Scientist: The target is a DUF306 domain-containing protein from Dyadobacter: MNRIYFELYSKSREATIYTIRFEGCLSTETDLFVDEYLEKGFSEDILAIKRWLINIENRGAQLRYFRAENNVFAGPVSFSRLRIYCIRCSHNIVVIDGGGEKKGQKTQDGAETWKAMKLMMAIDEKLIVKIQENEIRYSNDLMTLEGELFIDLKL

The starting nanobody, numbered sequentially along its chain, is: QVQLVESGGGVVQPGRSLRLSCAASGFDFSLFGMGWYRQAPGKQRELVASIDWDGRRTNYADSVKGRFTISRDNSKNTMYLQMNSLKPEDTAVYYCARLSFLFSPVVITPTYWGQGTQVTVSS

The predicted pose of the binder on its target:
Amino acid sequence: MNRIYFELYSKSREATIYTIRFEGCLSTETDLFVDEYLEKGFSEDILAIKRWLINIENRGAQLRYFRAENNVFAGPVSFSRLRIYCIRCSHNIVVIDGGGEKKGQKTQDGAETWKAMKLMMAIDEKLIVKIQENEIRYSNDLMTLEGELFIDLKL
Amino acid sequence: QVQLVESGGGVVQPGRSLRLSCAASGFDFSLFGMGWYRQAPGKQRELVASIDWDGRRTNYADSVKGRFTISRDNSKNTMYLQMNSLKPEDTAVYYCARLSFLFSPVVITPTYWGQGTQVTVSS
């Protein structure tokens, strides 16, 4: 079992963004993704992801900002060679991880995008169960997650 | 890898000024928020000031507001802290830290830190 924590990444008036961190890792999966692709020379694409996230912070996690990928979501829908994967818990709460370079039209065309999507699908499945069992709850103002903000995965 | 190097600390009399610098390397400085923290002997490390990636949003601890000014020069990969009207209670080791990819008003513990620079304010 690998333990994954849901860690606060940013909190704004319209949306709260969480990331994930593997137990024992110093960095979040989002920071690792950002640093990796900056080193690879994708600075404009990372900036596009930043602007996309800021738009969610300012306007909420509107469905039109996302591309549906099986049971999870991805973005940005345009403007980038990169794709980041996420769980849209609500209009006000998004969980992001990492992503990869789009190697073709489909997520499975690239190893990094495939890996990121599969991880988020597994996380989403566990998160749904935790919410159903009241181990993780929405706050009274619906802006944050409360409770035991972790899941255990077999990877 | 991420490197943060503070400079500009020293010993000064109350009421005087110091300017701290943080030289950053090993990452794209212009895409990250940055912060100054301090730790007095026997106390926990606390946020002093933070600044967003483009310099437009800042935050200050109440104890320094109006006296300290955070700034950055992305062309030089350097963050600054101008400390005016220094008081003995400002005595601490000051640390530069890289903040998250997104700016947040909520205090989040940084992963990357500098080595620190000592500031001592005494008569």

Colleague: Every structure and every effect on binding here is a computational prediction, not a measurement.

Scientist: Is Phe101Val, in the binder's CDR3, better, worse or a tie against the start?

Colleague: Worse, by prediction, so the start remains our baseline. Phe101 lies against the target's Tyr9, Val34, Ile46, Lys50 and Leu53. Valine keeps Val34 and Lys50, including a backbone hydrogen bond to the lysine, but loses the rest. It may be too small for this largely hydrophobic patch.

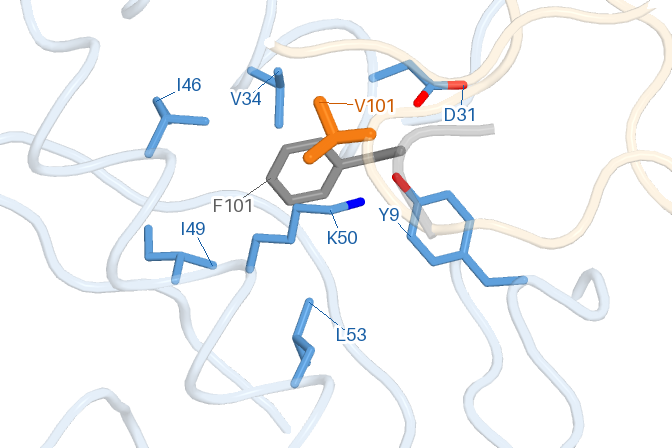
Phe101Val, with the old side chain gray, the new one orange and target residues blue, including Tyr9, Val34 and Lys50. The close-ups each come from a single predicted structure, whose polar contacts are dashed; the text goes by what most predictions agree on, which may be fewer bonds.

Scientist: I need a binder at least as good as the baseline. Does Thr111Trp, in CDR3, clear that bar?

Colleague: Yes, it is predicted to match it, though a tie leaves the baseline unchanged. Threonine touches the target's Leu26 and hydrogen-bonds to its backbone. Tryptophan gives up that bond and rests against Leu26 and Ser27, apparently an even trade.

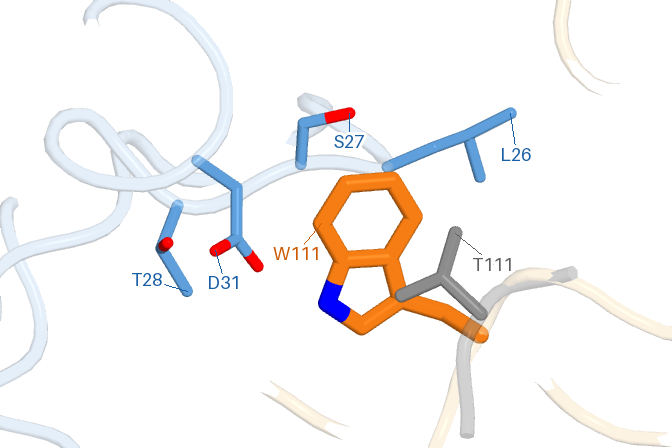
Thr111Trp beside the target's Leu26, Ser27, Thr28 and Asp31.

Scientist: Does Trp53Asp, in CDR2, enhance binding?

Colleague: No, predicted binding is essentially unaltered. Tryptophan leans on the target's Lys50, whereas aspartate forms a salt bridge with it. Lysine offers both a hydrocarbon stem and a charged tip, which may be why either partner serves.

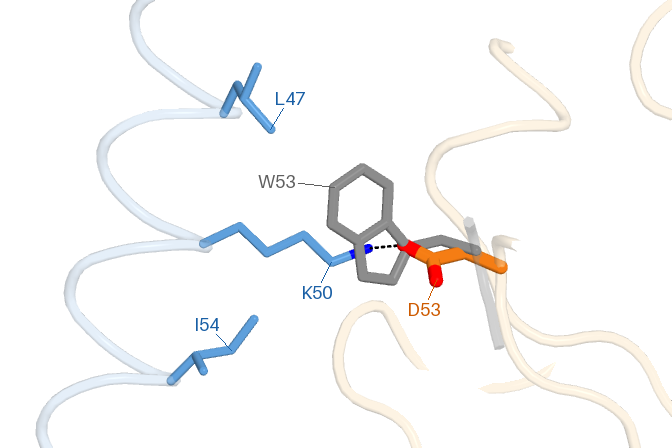
Trp53Asp with the target's Leu47, Lys50 and Ile54.

Scientist: How does Leu102His, in CDR3, affect the thermodynamic favorability of binding?

Colleague: It is computed to go down. Leucine contacts the target's Tyr9, Ser10 and Leu53. Histidine keeps Tyr9 and Ser10 and hydrogen-bonds to the target's Glu57, but leaves Leu53. Although the binder's Arg57 also gains a salt bridge to Glu57, these polar additions seem not to repay the lost hydrophobic packing.

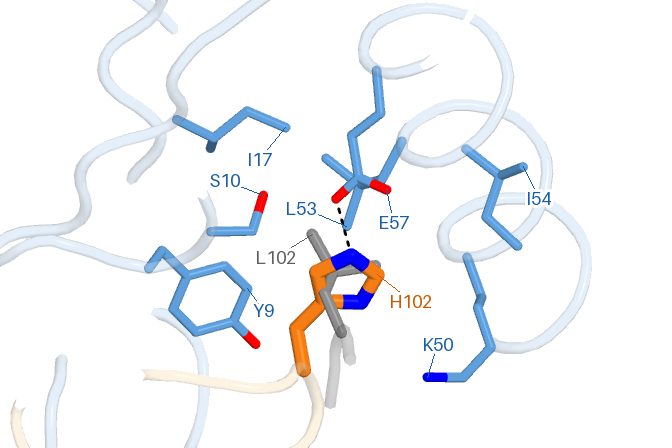
Leu102His among the target's Tyr9, Ser10, Leu53 and Glu57.

Scientist: Is Leu102Lys likely to gain or lose affinity?

Colleague: It is expected to lose a great deal. The binder can no longer be placed reliably, so its new contacts are unknown. A charge is probably costly where leucine meets the target's Tyr9 and Leu53, even with Glu57 nearby.

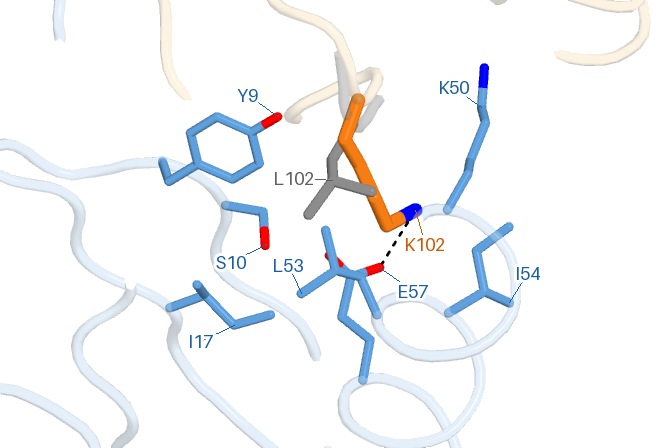
Leu102Lys with the target's Tyr9, Leu53 and Glu57.

Scientist: Suppose Phe101Asp were present. Would this be a poorer binder?

Colleague: Yes, far poorer in the prediction, with no dependable binding arrangement. The likely cause is a small, charged carboxylate replacing a ring that covers the target's Val34, Ile46 and Leu53. Those side chains cannot make up for the water aspartate would shed.

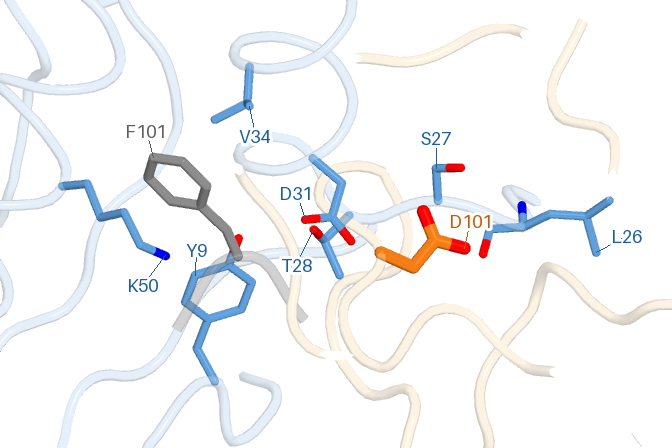
Phe101Asp, laid onto the baseline's pose, with the target's Tyr9, Asp31, Val34 and Lys50.

Scientist: How would you tag Arg98Thr, in CDR3: better, worse or tie?

Colleague: Worse, as modelled. Arginine forms a salt bridge with the target's Asp35, while the short, neutral threonine makes no lasting contact. The binder's Phe101 and Val106 also lose the target's Tyr9 and Leu8, respectively, so the bridge may help seat the loop.

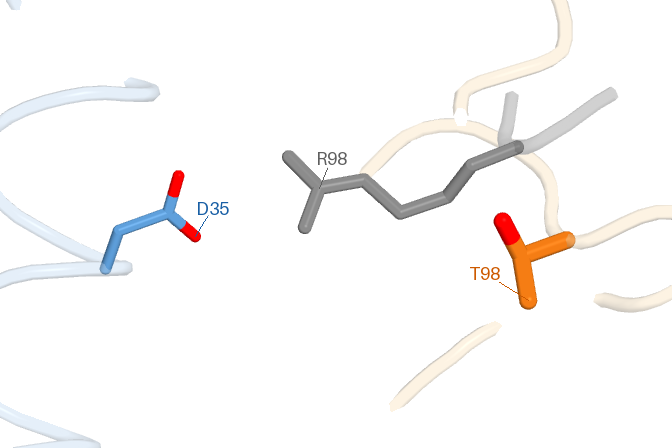
Arg98Thr opposite the target's Asp35.

Scientist: Does Phe101Ile at least match the baseline?

Colleague: Yes, and it is predicted to surpass it, becoming the new baseline. Isoleucine retains only the target's Val34 and Lys50 from phenylalanine's partners, without the backbone hydrogen bond. Meanwhile the binder's Ser100 gains the target's Tyr9, and its Leu102 gains the target's Glu57. Valine packs against the same residues yet fares worse, so contacts alone don't explain this. Isoleucine's intermediate size may simply fit best.

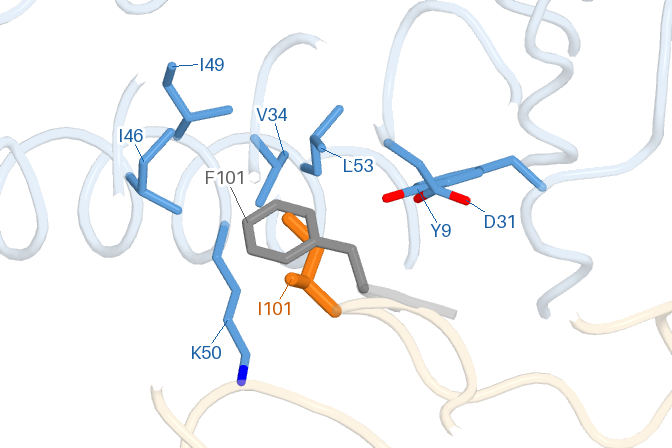
Phe101Ile among the target's Tyr9, Val34, Ile46 and Lys50.

Scientist: With Ile101 carried forward, is binding enhanced by Phe103Tyr in CDR3?

Colleague: No, it is predicted to stay about level. Phenylalanine only grazes the target's Ser10, and tyrosine grazes Ser10 and Glu57. The binder's Ser104 gains a hydrogen bond to the backbone of the target's Lys11, without evident benefit.

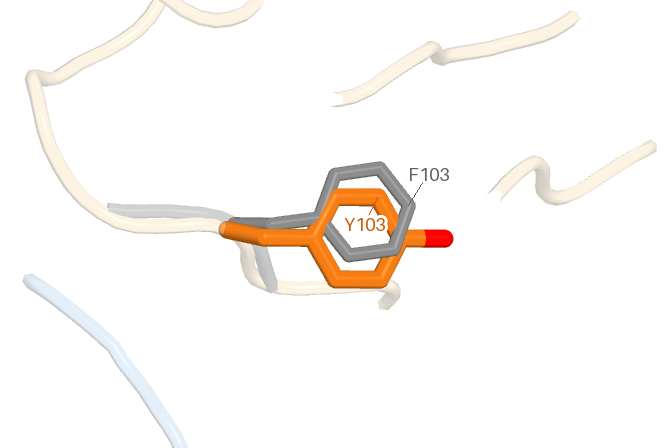
Phe103Tyr, with no target residue close enough to be drawn.

Scientist: What does Ser100Met, also in CDR3, do to the favorability of binding?

Colleague: The computed favorability falls. Both residues sit against the target's Tyr9, and nothing else is gained or lost, so the contacts leave the decline unexplained.

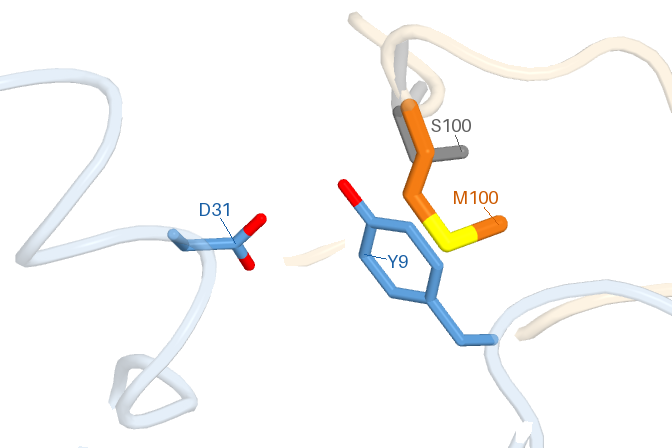
Ser100Met near the target's Tyr9 and Asp31.

Scientist: Would you expect Phe32Tyr, in CDR1, to gain or lose affinity?

Colleague: A large loss is predicted. Phenylalanine nestles against the target's Val34 and Leu38, whereas the tyrosine variant has no trustworthy placement. The only addition is a hydroxyl, which may lack room or a hydrogen-bond partner on this nonpolar stretch of helix.

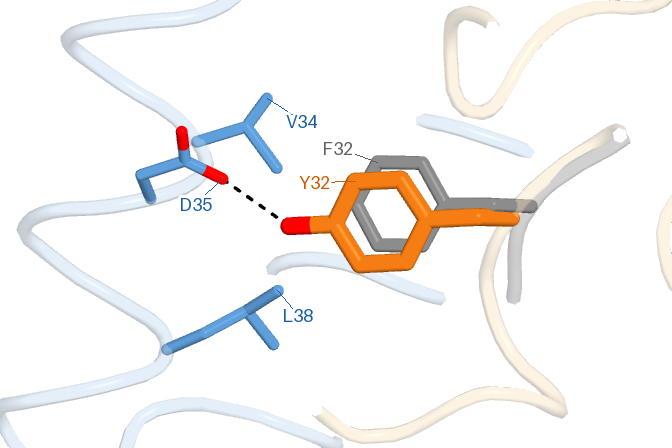
Phe32Tyr beside the target's Val34, Asp35 and Leu38.

Scientist: Would Thr111Gln make this a poorer binder?

Colleague: No, it is modelled as about equally good. In this baseline, threonine only skims the target's Leu26 and Ser27, and glutamine settles against Ser27. Since tryptophan also ties, the position looks tolerant. Threonine stays.

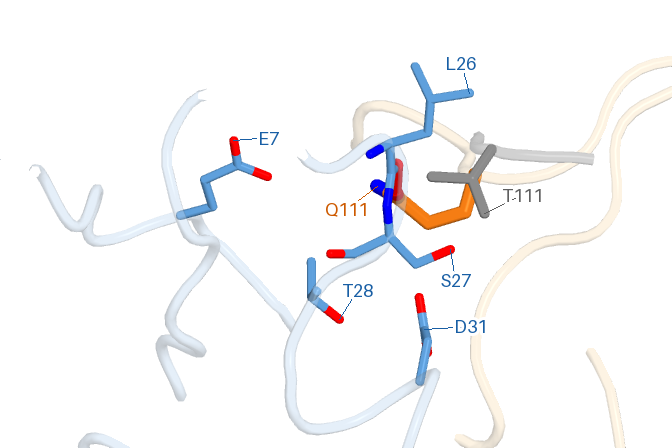
Thr111Gln near the target's Leu26, Ser27 and Thr28.

Scientist: Better, worse or tie for Ile101Glu?

Colleague: Far worse, by prediction. Isoleucine contacts the target's Val34 and Lys50, but with glutamate no convincing complex emerges. As with aspartate, the nearby lysine seems unable to compensate for an acid in a hydrophobic site.

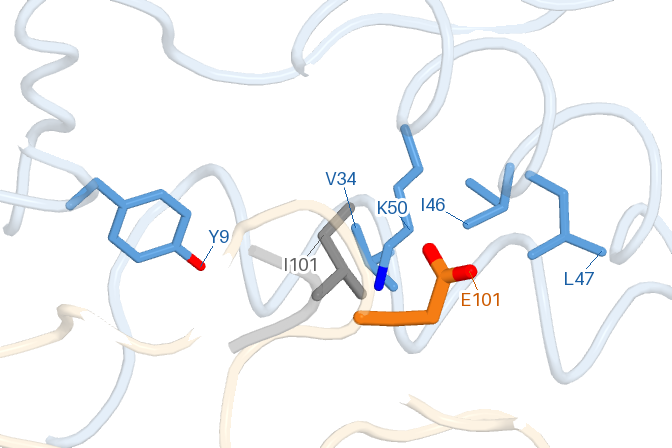
Ile101Glu with the target's Val34, Ile46 and Lys50.

Scientist: Does Phe103Asn clear the bar set by the baseline?

Colleague: No, its predicted binding falls short. The faint touch on the target's Ser10 disappears, and the binder's Val107 replaces Val106 against the target's Leu8. So little direct contact explains little. Given that tyrosine is tolerated, an aromatic ring may help shape CDR3.

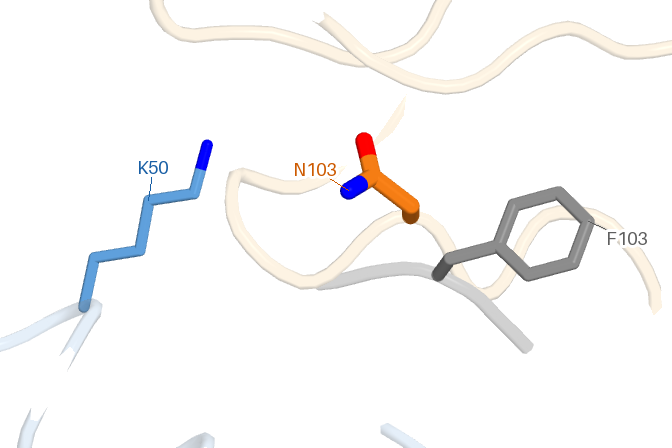
Phe103Asn with the target's Lys50.

Scientist: Is binding enhanced by Leu102Ser?

Colleague: No, it is predicted to be greatly diminished. Leucine now reaches the target's Tyr9, Ser10, Leu53 and Glu57, while the serine variant cannot be positioned with confidence. Taken with histidine and lysine, this suggests that the site needs nonpolar bulk.

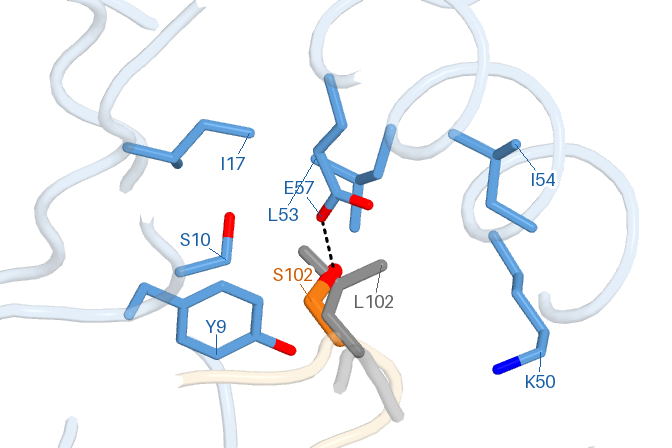
Leu102Ser with the target's Tyr9, Ser10, Leu53 and Glu57.

Scientist: How does the favorability of binding respond to Thr109Arg in CDR3?

Colleague: It is computed to go up, and this variant becomes the baseline. Threonine has no consistent partner, whereas arginine forms a salt bridge with the target's Glu7 and lies against Thr28. Its length and charge plausibly bring that strand within reach. The binder's Ser104 also hydrogen-bonds to the target's Lys11 backbone, and its Val107 meets the target's Leu8 and Tyr9 as Val106 releases Leu8.

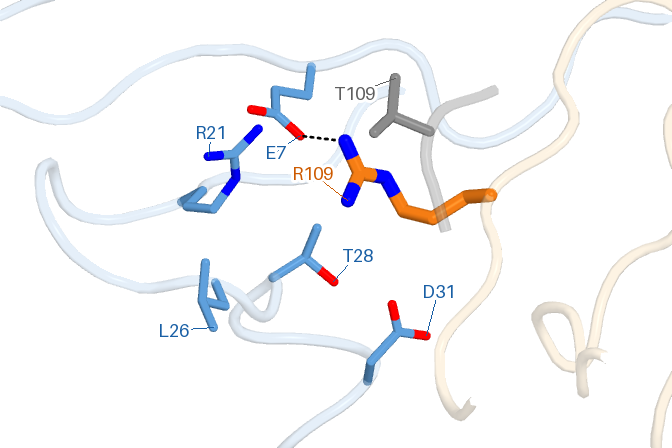
Thr109Arg among the target's Glu7, Arg21, Leu26 and Thr28.

Scientist: On top of Phe101Ile/Thr109Arg, is Tyr112Lys in CDR3 likely to gain or lose affinity?

Colleague: It is expected to gain, and the replacement is kept. Tyrosine and lysine both merely brush the target's Asp35, though a positive charge may suit that acidic neighborhood. Elsewhere, the binder's Trp53 gains the target's Leu47, and its Ile101 gains the target's Ile46, so the benefit could be indirect.

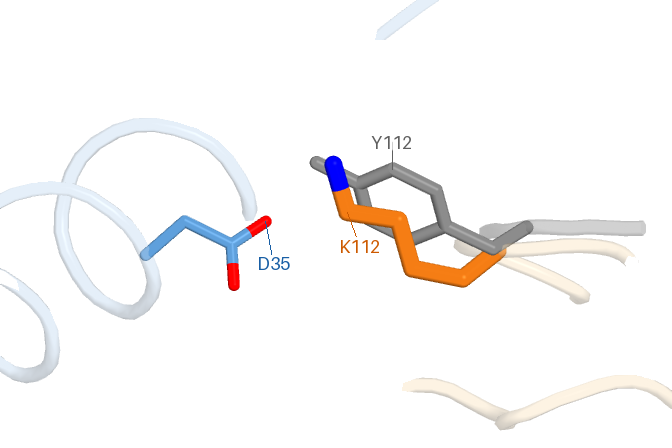
Tyr112Lys near the target's Asp35.

Scientist: Which design is best overall?

Colleague: Phe101Ile/Thr109Arg/Tyr112Lys, which has a confidently modelled interface and is predicted to bind far better than the start. Its sequence is: QVQLVESGGGVVQPGRSLRLSCAASGFDFSLFGMGWYRQAPGKQRELVASIDWDGRRTNYADSVKGRFTISRDNSKNTMYLQMNSLKPEDTAVYYCARLSILFSPVVIRPTKWGQGTQVTVSS

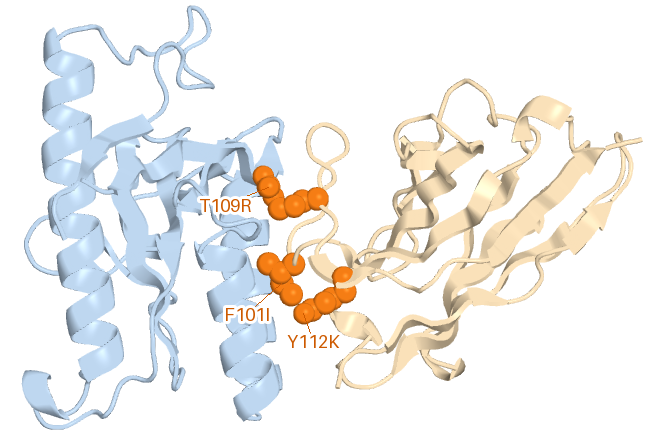
The whole final complex, with the target pale blue, the binder pale orange and the Phe101Ile/Thr109Arg/Tyr112Lys side chains as orange spheres.

Scientist: What does this target want from a binder?

Colleague: The predictions favor a hydrophobic center. That means isoleucine at binder position 101 against the target's Tyr9, Val34, Ile46 and Lys50, leucine at 102 against its Tyr9 and Leu53, and phenylalanine at 32 against its Val34 and Leu38. Around that center they favor positive side chains, with the binder's Arg98 and Arg109 bridging to the target's Asp35 and Glu7, respectively, and lysine at 112 for less certain reasons.

They also favor keeping serine over methionine at binder position 100 and an aromatic ring at 103, while 53 and 111 accept the alternatives tried. They argue most strongly against acids at 101, lysine or serine at 102 and tyrosine at 32. Valine at 101, histidine at 102 and threonine at 98 carry smaller but still clear predicted costs.